The target is Armadillo segment polarity protein from Strongyloidea, possibly a single domain of it.

Target sequence: MFLCKTHKLLIFFISENNAIIRLINAYNRQDCSTIFVQEQIVTVLSRLAARRYEEALVSQGAVPMLLEMLTVTDTQHSDYCRRIRYKAAVCIGTLAATGVGLKALYVNQGNSGVYVTPKTIQSCCRRNL

Starting nanobody, numbered sequentially along the chain: QVQLQESGGGLVQPGGSLRLSCAASGSVSKIISMGWYRQAPGKQREQVATIYRRGSIFYADSVKGRFTISRDNAKNTVYLQMNSLKPEDTAVYYCNAQVEVGDFEDEASWGQGTQVTVSS

Predicted starting complex, target first:
């Protein structure tokens, strides 16, 4: 069961190894990747980061997706995109406070063409409040 | 259904290079991601590199900076360029695709595997 229908919150921790991968897949599905679904995804990722799942988020590949979400735009849904960017920035800030998360953020910047530092992340969080 | 055809493995000296290819056929519009996993003897299969439909890329820490995944959408093919190979990279490499199968379900499709051996 995924986010592209009327389902409100899909926190399914039957297996911790499964939930993060399913969120990444949902983000990348052709038929489910609306701005509304993306906001639900980043909301769950932020809650996982706040609940001590930073290592799982990093090891299962959530950082590249979060970096993409940090820059999302859509002129028809600007309020949703602003909230997505804010939640992604908070999530990234939480990850950056750990050694494993900070390393992953530095390593992944070359792939995106965007150089993100702890200082840049902090500035992004302030701007998107 | 998605079928995966791998090629490009072999024997190479440490420091050498290999390029793996994986061509997808069938329901290719349903592909969420394509990538490579590897399994060394006595170890569990591990994710090496994945490219997602939206363009984001994941690399395992052990290969970062040495391996590059790329995609040719016209051919539905992904490539893994493996540079600066080490004996630790010796494994069977499996192409993987995550595929939408309807009703909000995803399934993995796997290649048959190709051996990569790095030894002097």
């Amino acid at each position: 069961m995924f986010l592209c229908k009327t389902h409100k919150l899909l926190i399914f921790f039957i297996s911790e190894n499964n939930a993060i991968i399913r969120l990444i897949n949902a983000y990348n599905r052709q038929d489910c990747s609306t701005i509304f679904v993306q906001e639900q995804i980043v909301t769950v990722l932020s809650r996982l980061a706040a609940r001590r799942y930073e290592e799982a988020l990093v090891s299962q590949g959530a950082v590249p997706m979060l970096l993409e979400m940090l820059t999302v735009t859509d002129t028809q849904h600007s309020d949703y995109c602003r909230r997505i960017r804010y939640k992604a920035a908070v999530c990234i800030g939480t990850l950056a406070a750990t050694g494993v998360g900070l390393k992953a953020l530095y390593v992944n910047q070359g792939n995106s063409g965007v150089y993100v530092t702890p200082k840049t992340i902090q500035s992004c969080c302030r701007r998107n409040l | 259904q998605v079928q995966l055809q791998e090629s490009g493995g072999g024997l190479v000296q440490p420091g050498g290079s290999l390029r793996l290819s994986c061509a997808a056929s069938g329901s290719v519009s349903k592909i969420i991601s394509m990538g490579w996993y590897r399994q060394a003897p006595g170890k569990q299969r591990e994710q090496v590199a994945t490219i997602y439909r939206r363009g984001s890329i994941f690399y395992a820490d052990s290969v970062k900076g040495r391996f590059t995944i790329s995609r040719d959408n016209a051919k539905n093919t992904v490539y893994l360029q493996m540079n600066s190979l080490k004996p630790e990279d010796t494994a069977v490499y499996y192409c993987n695709a995550q595929v939408e199968v309807g009703d909000f379900e995803d399934e993995a499709s796997w290649g048959q595997g190709t051996q990569v051996t790095v030894s002097s």

All structures and changes in binding described here come from computation, and none has been measured.

The first candidate, Y59G, leaves predicted affinity about where it was. The binder's Tyr59, in CDR2, has no steady contact with the target, and neither does the glycine that replaces it. The ring appears to contribute little to this interface, and the starting nanobody remains the best design so far.

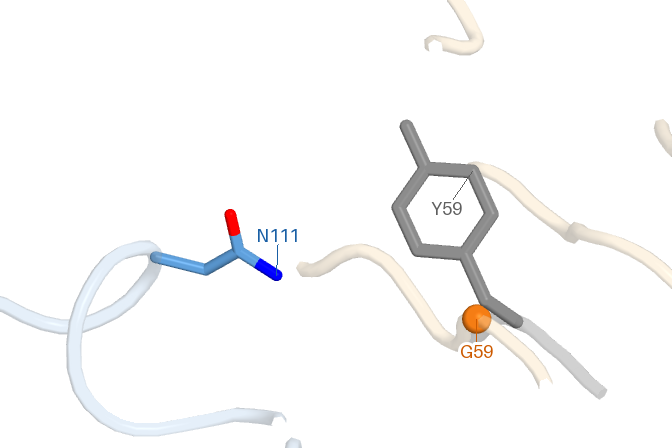
Y59G near the target's Asn111, with the old side chain in gray, the new one in orange and target residues in blue. These views use one predicted model apiece and draw its polar contacts as dashes; only those that persist from model to model count as bonds in the text.

With Y59Q, predicted affinity increases. Where tyrosine made no lasting contact, Gln59 rests against the target's Val107 and hydrogen-bonds through its backbone to Asn108. Nearby, the binder's Phe58 gains contact with target Pro64, and its Asp61 with target Lys103. The binder's Gln98 also gains a hydrogen bond to Asn25, while its Arg54 loses a backbone bond to Asn28 and its Ser56 leaves Pro64. Since glycine brought no benefit, removing the ring is probably not enough, and a flexible polar side chain may help this stretch settle against the target helix. The mutation is carried forward.

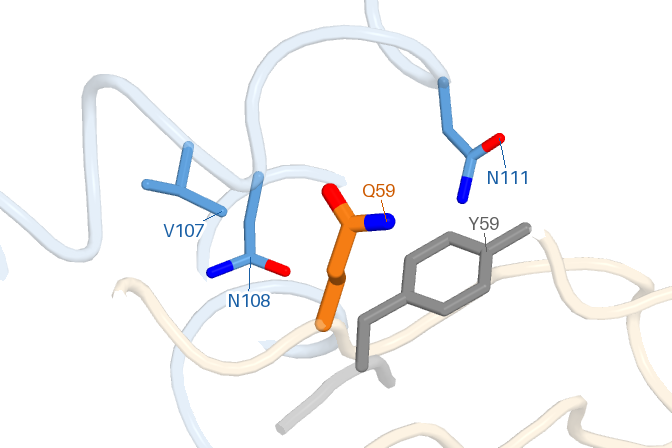
Y59Q with the target's Val107, Asn108 and Asn111.

F104Y+E105T, a pair of CDR3 mutations, gives a predicted gain. In the best design so far, Phe104 lies against the target's Cys32, whereas Tyr104 lies against Leu9. Thr105 keeps the backbone hydrogen bond that Glu105 made to target Arg29, and the binder's Asp103 adds another to the same residue. The loop may fit around this arginine better, but this comparison cannot divide the credit between the mutations. Both are kept.

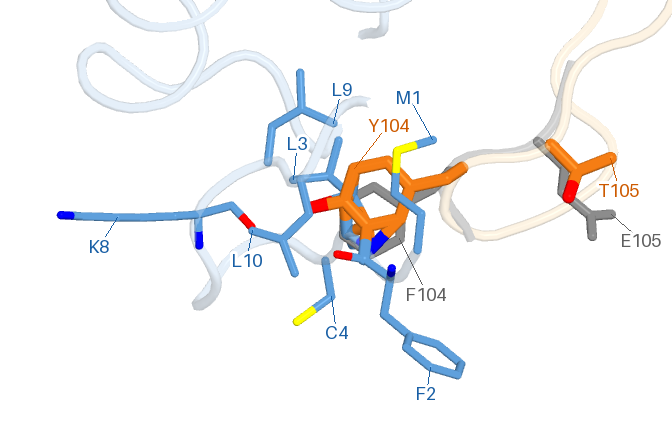
F104Y+E105T with target residues including Phe2, Cys4 and Leu9.

F58S causes a large predicted loss. The binder's Phe58 covers the target's Gly61 and Pro64, while serine only grazes Gln60 and Gly61. Glycine leaves backbone exposed and proline offers a nonpolar ring, so together they make a good seat for an aromatic side chain, one that a small hydroxyl cannot fill. The binder's Gln47 also loses its hydrogen bonds to the backbone of target Ser59 and Gln60, and its Gln59 comes off Val107. Phe58 seems to anchor this whole side of the interface, and it stays.

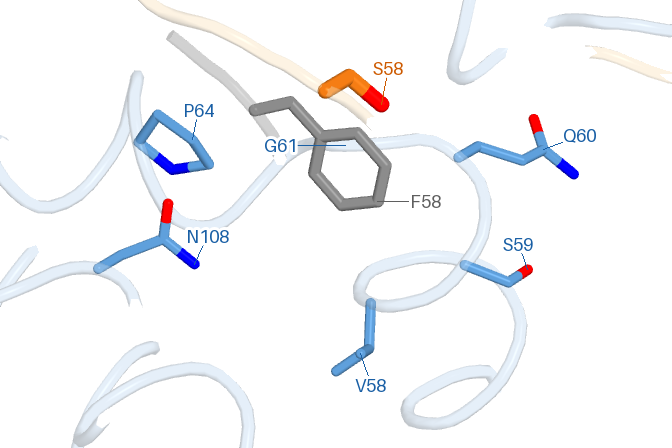
F58S with target residues including Gln60, Gly61 and Pro64.

The modelled interface improves with S56Y. Ser56, in CDR2, contacts only the target's Glu68, to which it makes a hydrogen bond. Tyrosine gives up that bond but lies against Tyr27, Asn28, Pro64, Met65 and Glu68, and hydrogen-bonds to Asn28. It thus spans two helical segments of the target, probably burying nonpolar surface that serine is too small to reach while still satisfying a polar partner. The binder's Tyr104 loses its contact with Leu9, but the candidate becomes the best design so far, with Tyr56 joining Gln59, Tyr104 and Thr105.

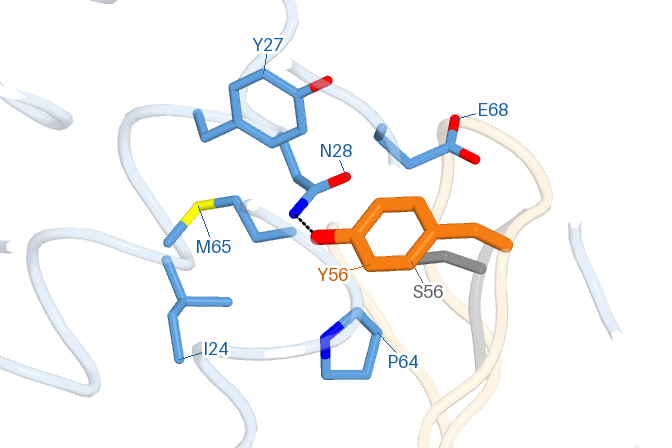
S56Y with target residues including Tyr27, Asn28, Pro64, Met65 and Glu68.

Y104N makes no appreciable difference to predicted affinity. The binder's Tyr104, which now sits against the target's Cys4, gives way to an asparagine that hydrogen-bonds to the backbone of Leu3. The salt bridge between binder Asp106 and target Arg29 disappears as well, at no evident net cost. A small polar residue serves about as well here as an aromatic one, and the mutation is not adopted.

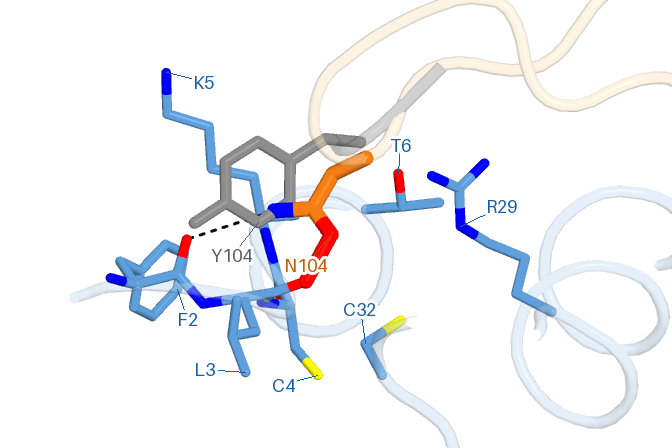
Y104N with target residues including Leu3, Cys4 and Arg29.

Y104F is predicted to bind about as tightly as the best design so far. The ring moves from the target's Cys4 to Lys5 and Leu9, another change of partners that suggests it has no fixed pocket. Because this restores the original phenylalanine without penalty, the earlier gain from F104Y+E105T may owe more to Thr105, although the present comparison is made with Tyr56 in place. Tyr104 is retained.

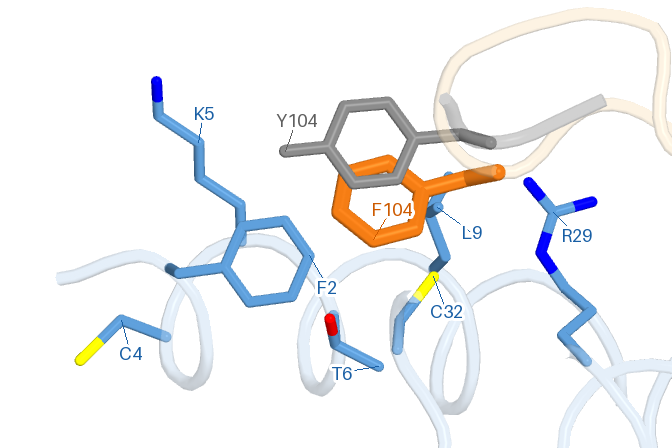
Y104F with target residues including Cys4, Lys5 and Leu9.

Y52G+E100D is expected to reduce affinity sharply. Before the change, Tyr52 in CDR2 rests on the target's Ile24 and Asn28. Glu100 in CDR3 lies along Arg29, forms a salt bridge with it and hydrogen-bonds to the backbone of Gln30, though it also sits near the like-charged Asp31. The candidate yields no reliable bound structure, so its contacts cannot be read. Glycine removes a ring from the helix surface and aspartate shortens the reach of the acid, and either could contribute. Neither is kept.

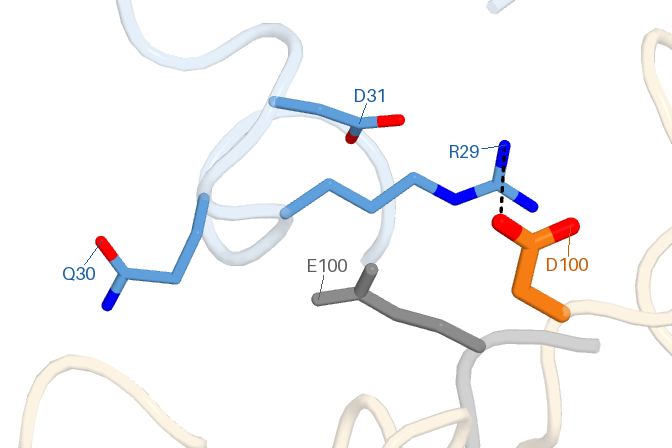
The E100D mutation of Y52G+E100D, with the target's Arg29, Gln30 and Asp31.

Predicted affinity decreases with Q98M+Y104F. The binder's Gln98, in CDR3, lies against the target's Asn25 and hydrogen-bonds to it, whereas methionine hardly reaches it. Phe104 only brushes Cys4, Lys5 and Arg29, in place of the tyrosine's contact with Cys4. Other contacts lapse too, including binder Asp106 with Asn25, Gln47 with Ser59 and Gln59 with Val107. Y104F alone was neutral on the same design, which points to Q98M as the likely cause: methionine is similar in length to glutamine but has no amide to pair with the asparagine. The pair is dropped.

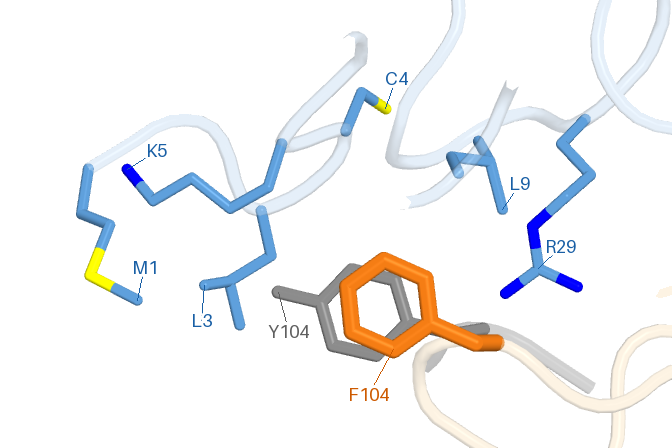
The Y104F mutation of Q98M+Y104F, with target residues including Cys4, Lys5 and Arg29.

E100T leaves the modelled interface about as good as before. Threonine still lies against the target's Arg29 but gives up the glutamate's salt bridge and its hydrogen bond to the Gln30 backbone. It also removes a negative charge from beside target Asp31, which may offset those losses. Glu100 stays, but its apparent dispensability makes Y52G the stronger suspect in Y52G+E100D, with the caveat that aspartate was not tried alone.

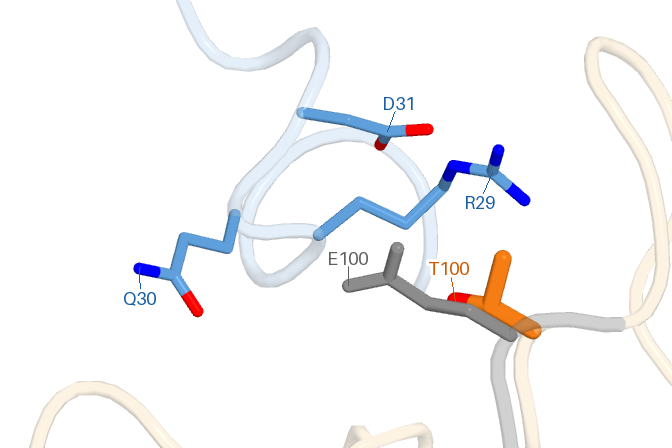
E100T with the target's Arg29, Gln30 and Asp31.

Predicted affinity holds steady with D103S. The binder's Asp103 hydrogen-bonds to target Arg29 through its backbone, and serine does the same, so the side-chain charge seems unnecessary. A new contact between framework Lys64 and target Tyr106 brings no clear benefit, and the mutation is not carried forward.

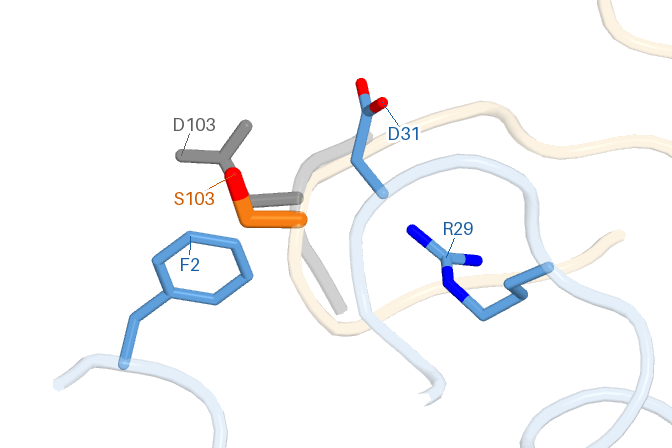
D103S with the target's Phe2, Arg29 and Asp31.

With Y56H+D106Q, the modelled interface deteriorates severely. The mutations replace the binder's Tyr56, with its broad contact from Tyr27 to Glu68 and its hydrogen bond to Asn28, and its Asp106, which touches Asn25 and forms a salt bridge with Arg29. No dependable bound arrangement emerges to show what the new residues do. Histidine is smaller and more polar than tyrosine, and glutamine lacks the aspartate's charge, so CDR2 and CDR3 may be weakened together. Their shares cannot be separated, and both are discarded.

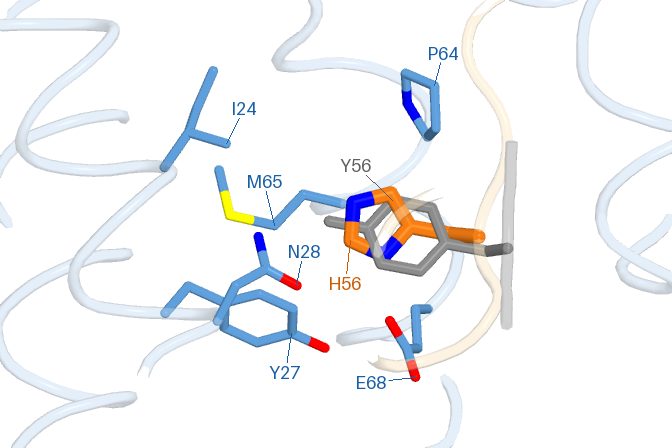
The Y56H mutation of Y56H+D106Q, with target residues including Tyr27, Asn28, Pro64 and Glu68.

G102L produces neither a predicted gain nor a loss. Gly102 in CDR3 makes a backbone hydrogen bond to the target's Arg29, while leucine finds no steady partner. The neighboring Val101 takes up a backbone bond to that arginine, and the binder's Glu100 and Asp106 both lose their salt bridges to it. The loop apparently has more than one way to hold Arg29, and those salt bridges may matter less than they appear to. Gly102 remains.

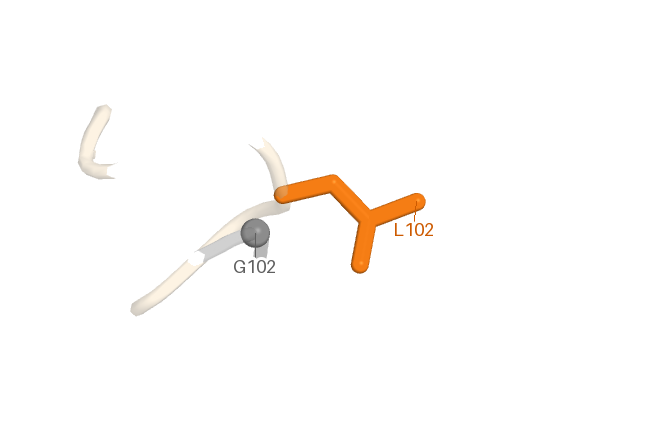
G102L, with no target residue close enough to be drawn.

Y56R+D103G is predicted to bind much more weakly. Arg56 forms a salt bridge with the target's Glu68 and still touches Pro64, but abandons the tyrosine's contacts with Tyr27, Asn28 and Met65. The binder's Arg54 also pairs with Glu68 and loses its own hold on Tyr27 and Asn28. In CDR3, Gly103 lacks the backbone bond that Asp103 made to Arg29. The new charge pairs look like a poor exchange for the contacts around Asn28, but glycine may also loosen CDR3, so the loss cannot be assigned to Arg56 alone. Neither mutation is adopted.

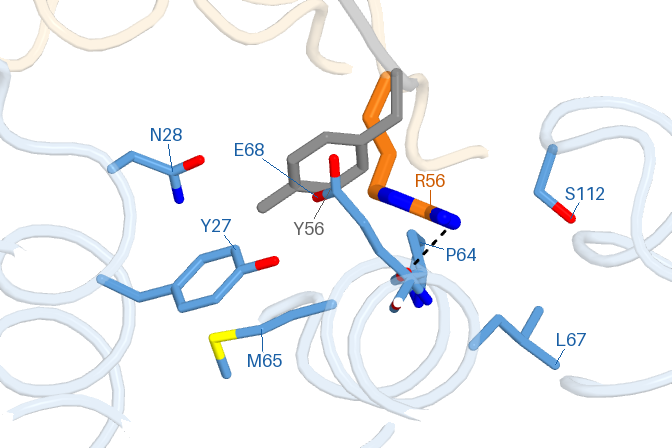
The Y56R mutation of Y56R+D103G, with target residues including Tyr27, Asn28, Pro64 and Glu68.

G102S is expected to have little effect on affinity. Serine preserves the glycine's backbone hydrogen bond to target Arg29, and the binder's Lys64 again picks up target Tyr106. With glycine, leucine and serine all performing alike, position 102 seems to ask little of its side chain. The best design so far is unchanged.

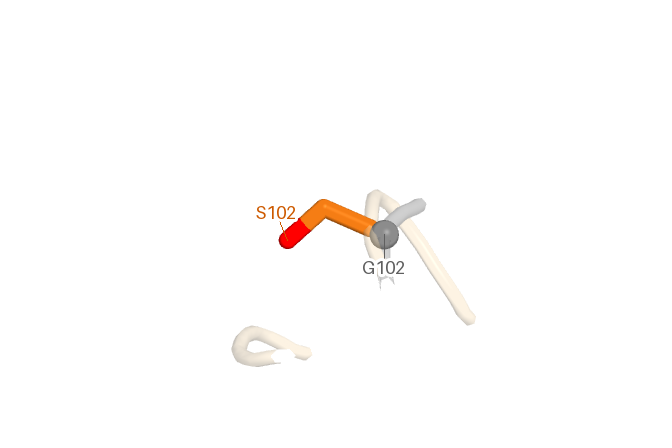
G102S, with no target residue near enough to appear.

Y56K results in a predicted loss. Lysine touches the target's Glu68 and Ser112 and hydrogen-bonds to the Ser112 backbone, but gives up the tyrosine's contacts with Tyr27, Asn28, Pro64 and Met65. The binder's Arg54 again forms a salt bridge with Glu68, while its Asp106 loses the one with Arg29. As a single mutation, this supports the inference that the site rewards a broad ring between the helices more than a positive charge near Glu68. Tyr56 stays.

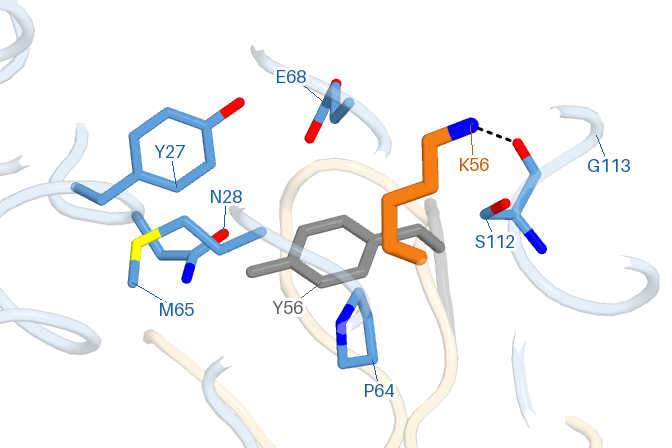
Y56K with target residues including Tyr27, Asn28, Glu68 and Ser112.

With Y104D, predicted affinity is essentially unchanged. Aspartate touches the target's Phe2 in place of the tyrosine's contact with Cys4. Aromatic, neutral polar and acidic residues all fare similarly here, probably because none finds a well-defined site on the target's N-terminal stretch. The mutation is not kept.

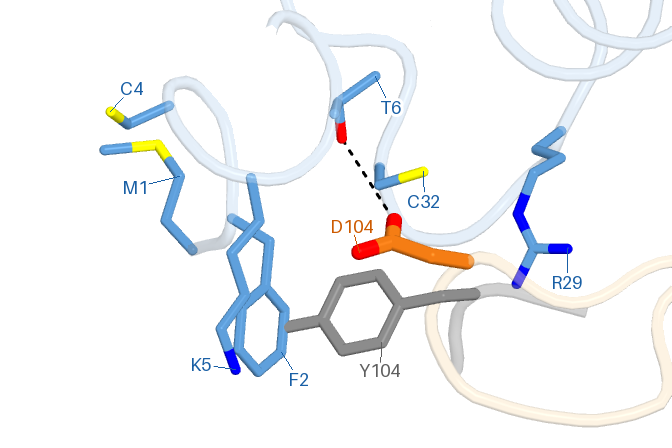
Y104D with target residues including Phe2, Cys4 and Lys5.

The best design overall carries S56Y+Y59Q+F104Y+E105T. It is predicted to bind much more tightly than the starting nanobody, and its interface is modelled with confidence.

Final sequence: QVQLQESGGGLVQPGGSLRLSCAASGSVSKIISMGWYRQAPGKQREQVATIYRRGYIFQADSVKGRFTISRDNAKNTVYLQMNSLKPEDTAVYYCNAQVEVGDYTDEASWGQGTQVTVSS

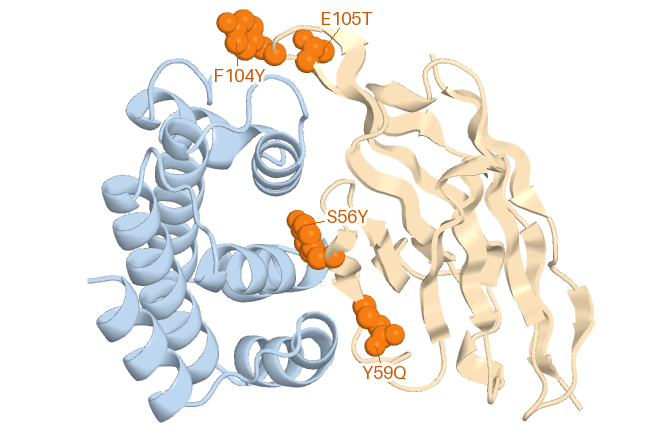
The whole final complex, with the target in pale blue, the binder in pale orange and the side chains that differ from the start as orange spheres.

Against this target, the predictions favor an interface carried by aromatic residues in CDR2. Tyrosine at binder position 56 spans the target's Tyr27, Asn28, Pro64 and Met65, and phenylalanine at 58 covers Gly61 and Pro64. Tyr52, on Ile24 and Asn28, probably belongs with them, though it was changed only as part of a pair. Glutamine is favored at 59, beside Val107 and Asn108, and apparently at 98, where its amide meets Asn25. The binder's Ile32, Arg53 and Arg54 also contact the target around Asn28, but were never varied.

CDR3 holds the target's Arg29 largely through its backbone, and positions 100, 102, 103 and 104 each tolerate substitution without a predicted gain. Thr105 is worth keeping, as is Asp106, whose role was not isolated. The predictions argue against a small side chain at 58, a nonpolar one at 98, and trading the ring at 56 for a positive charge near Glu68.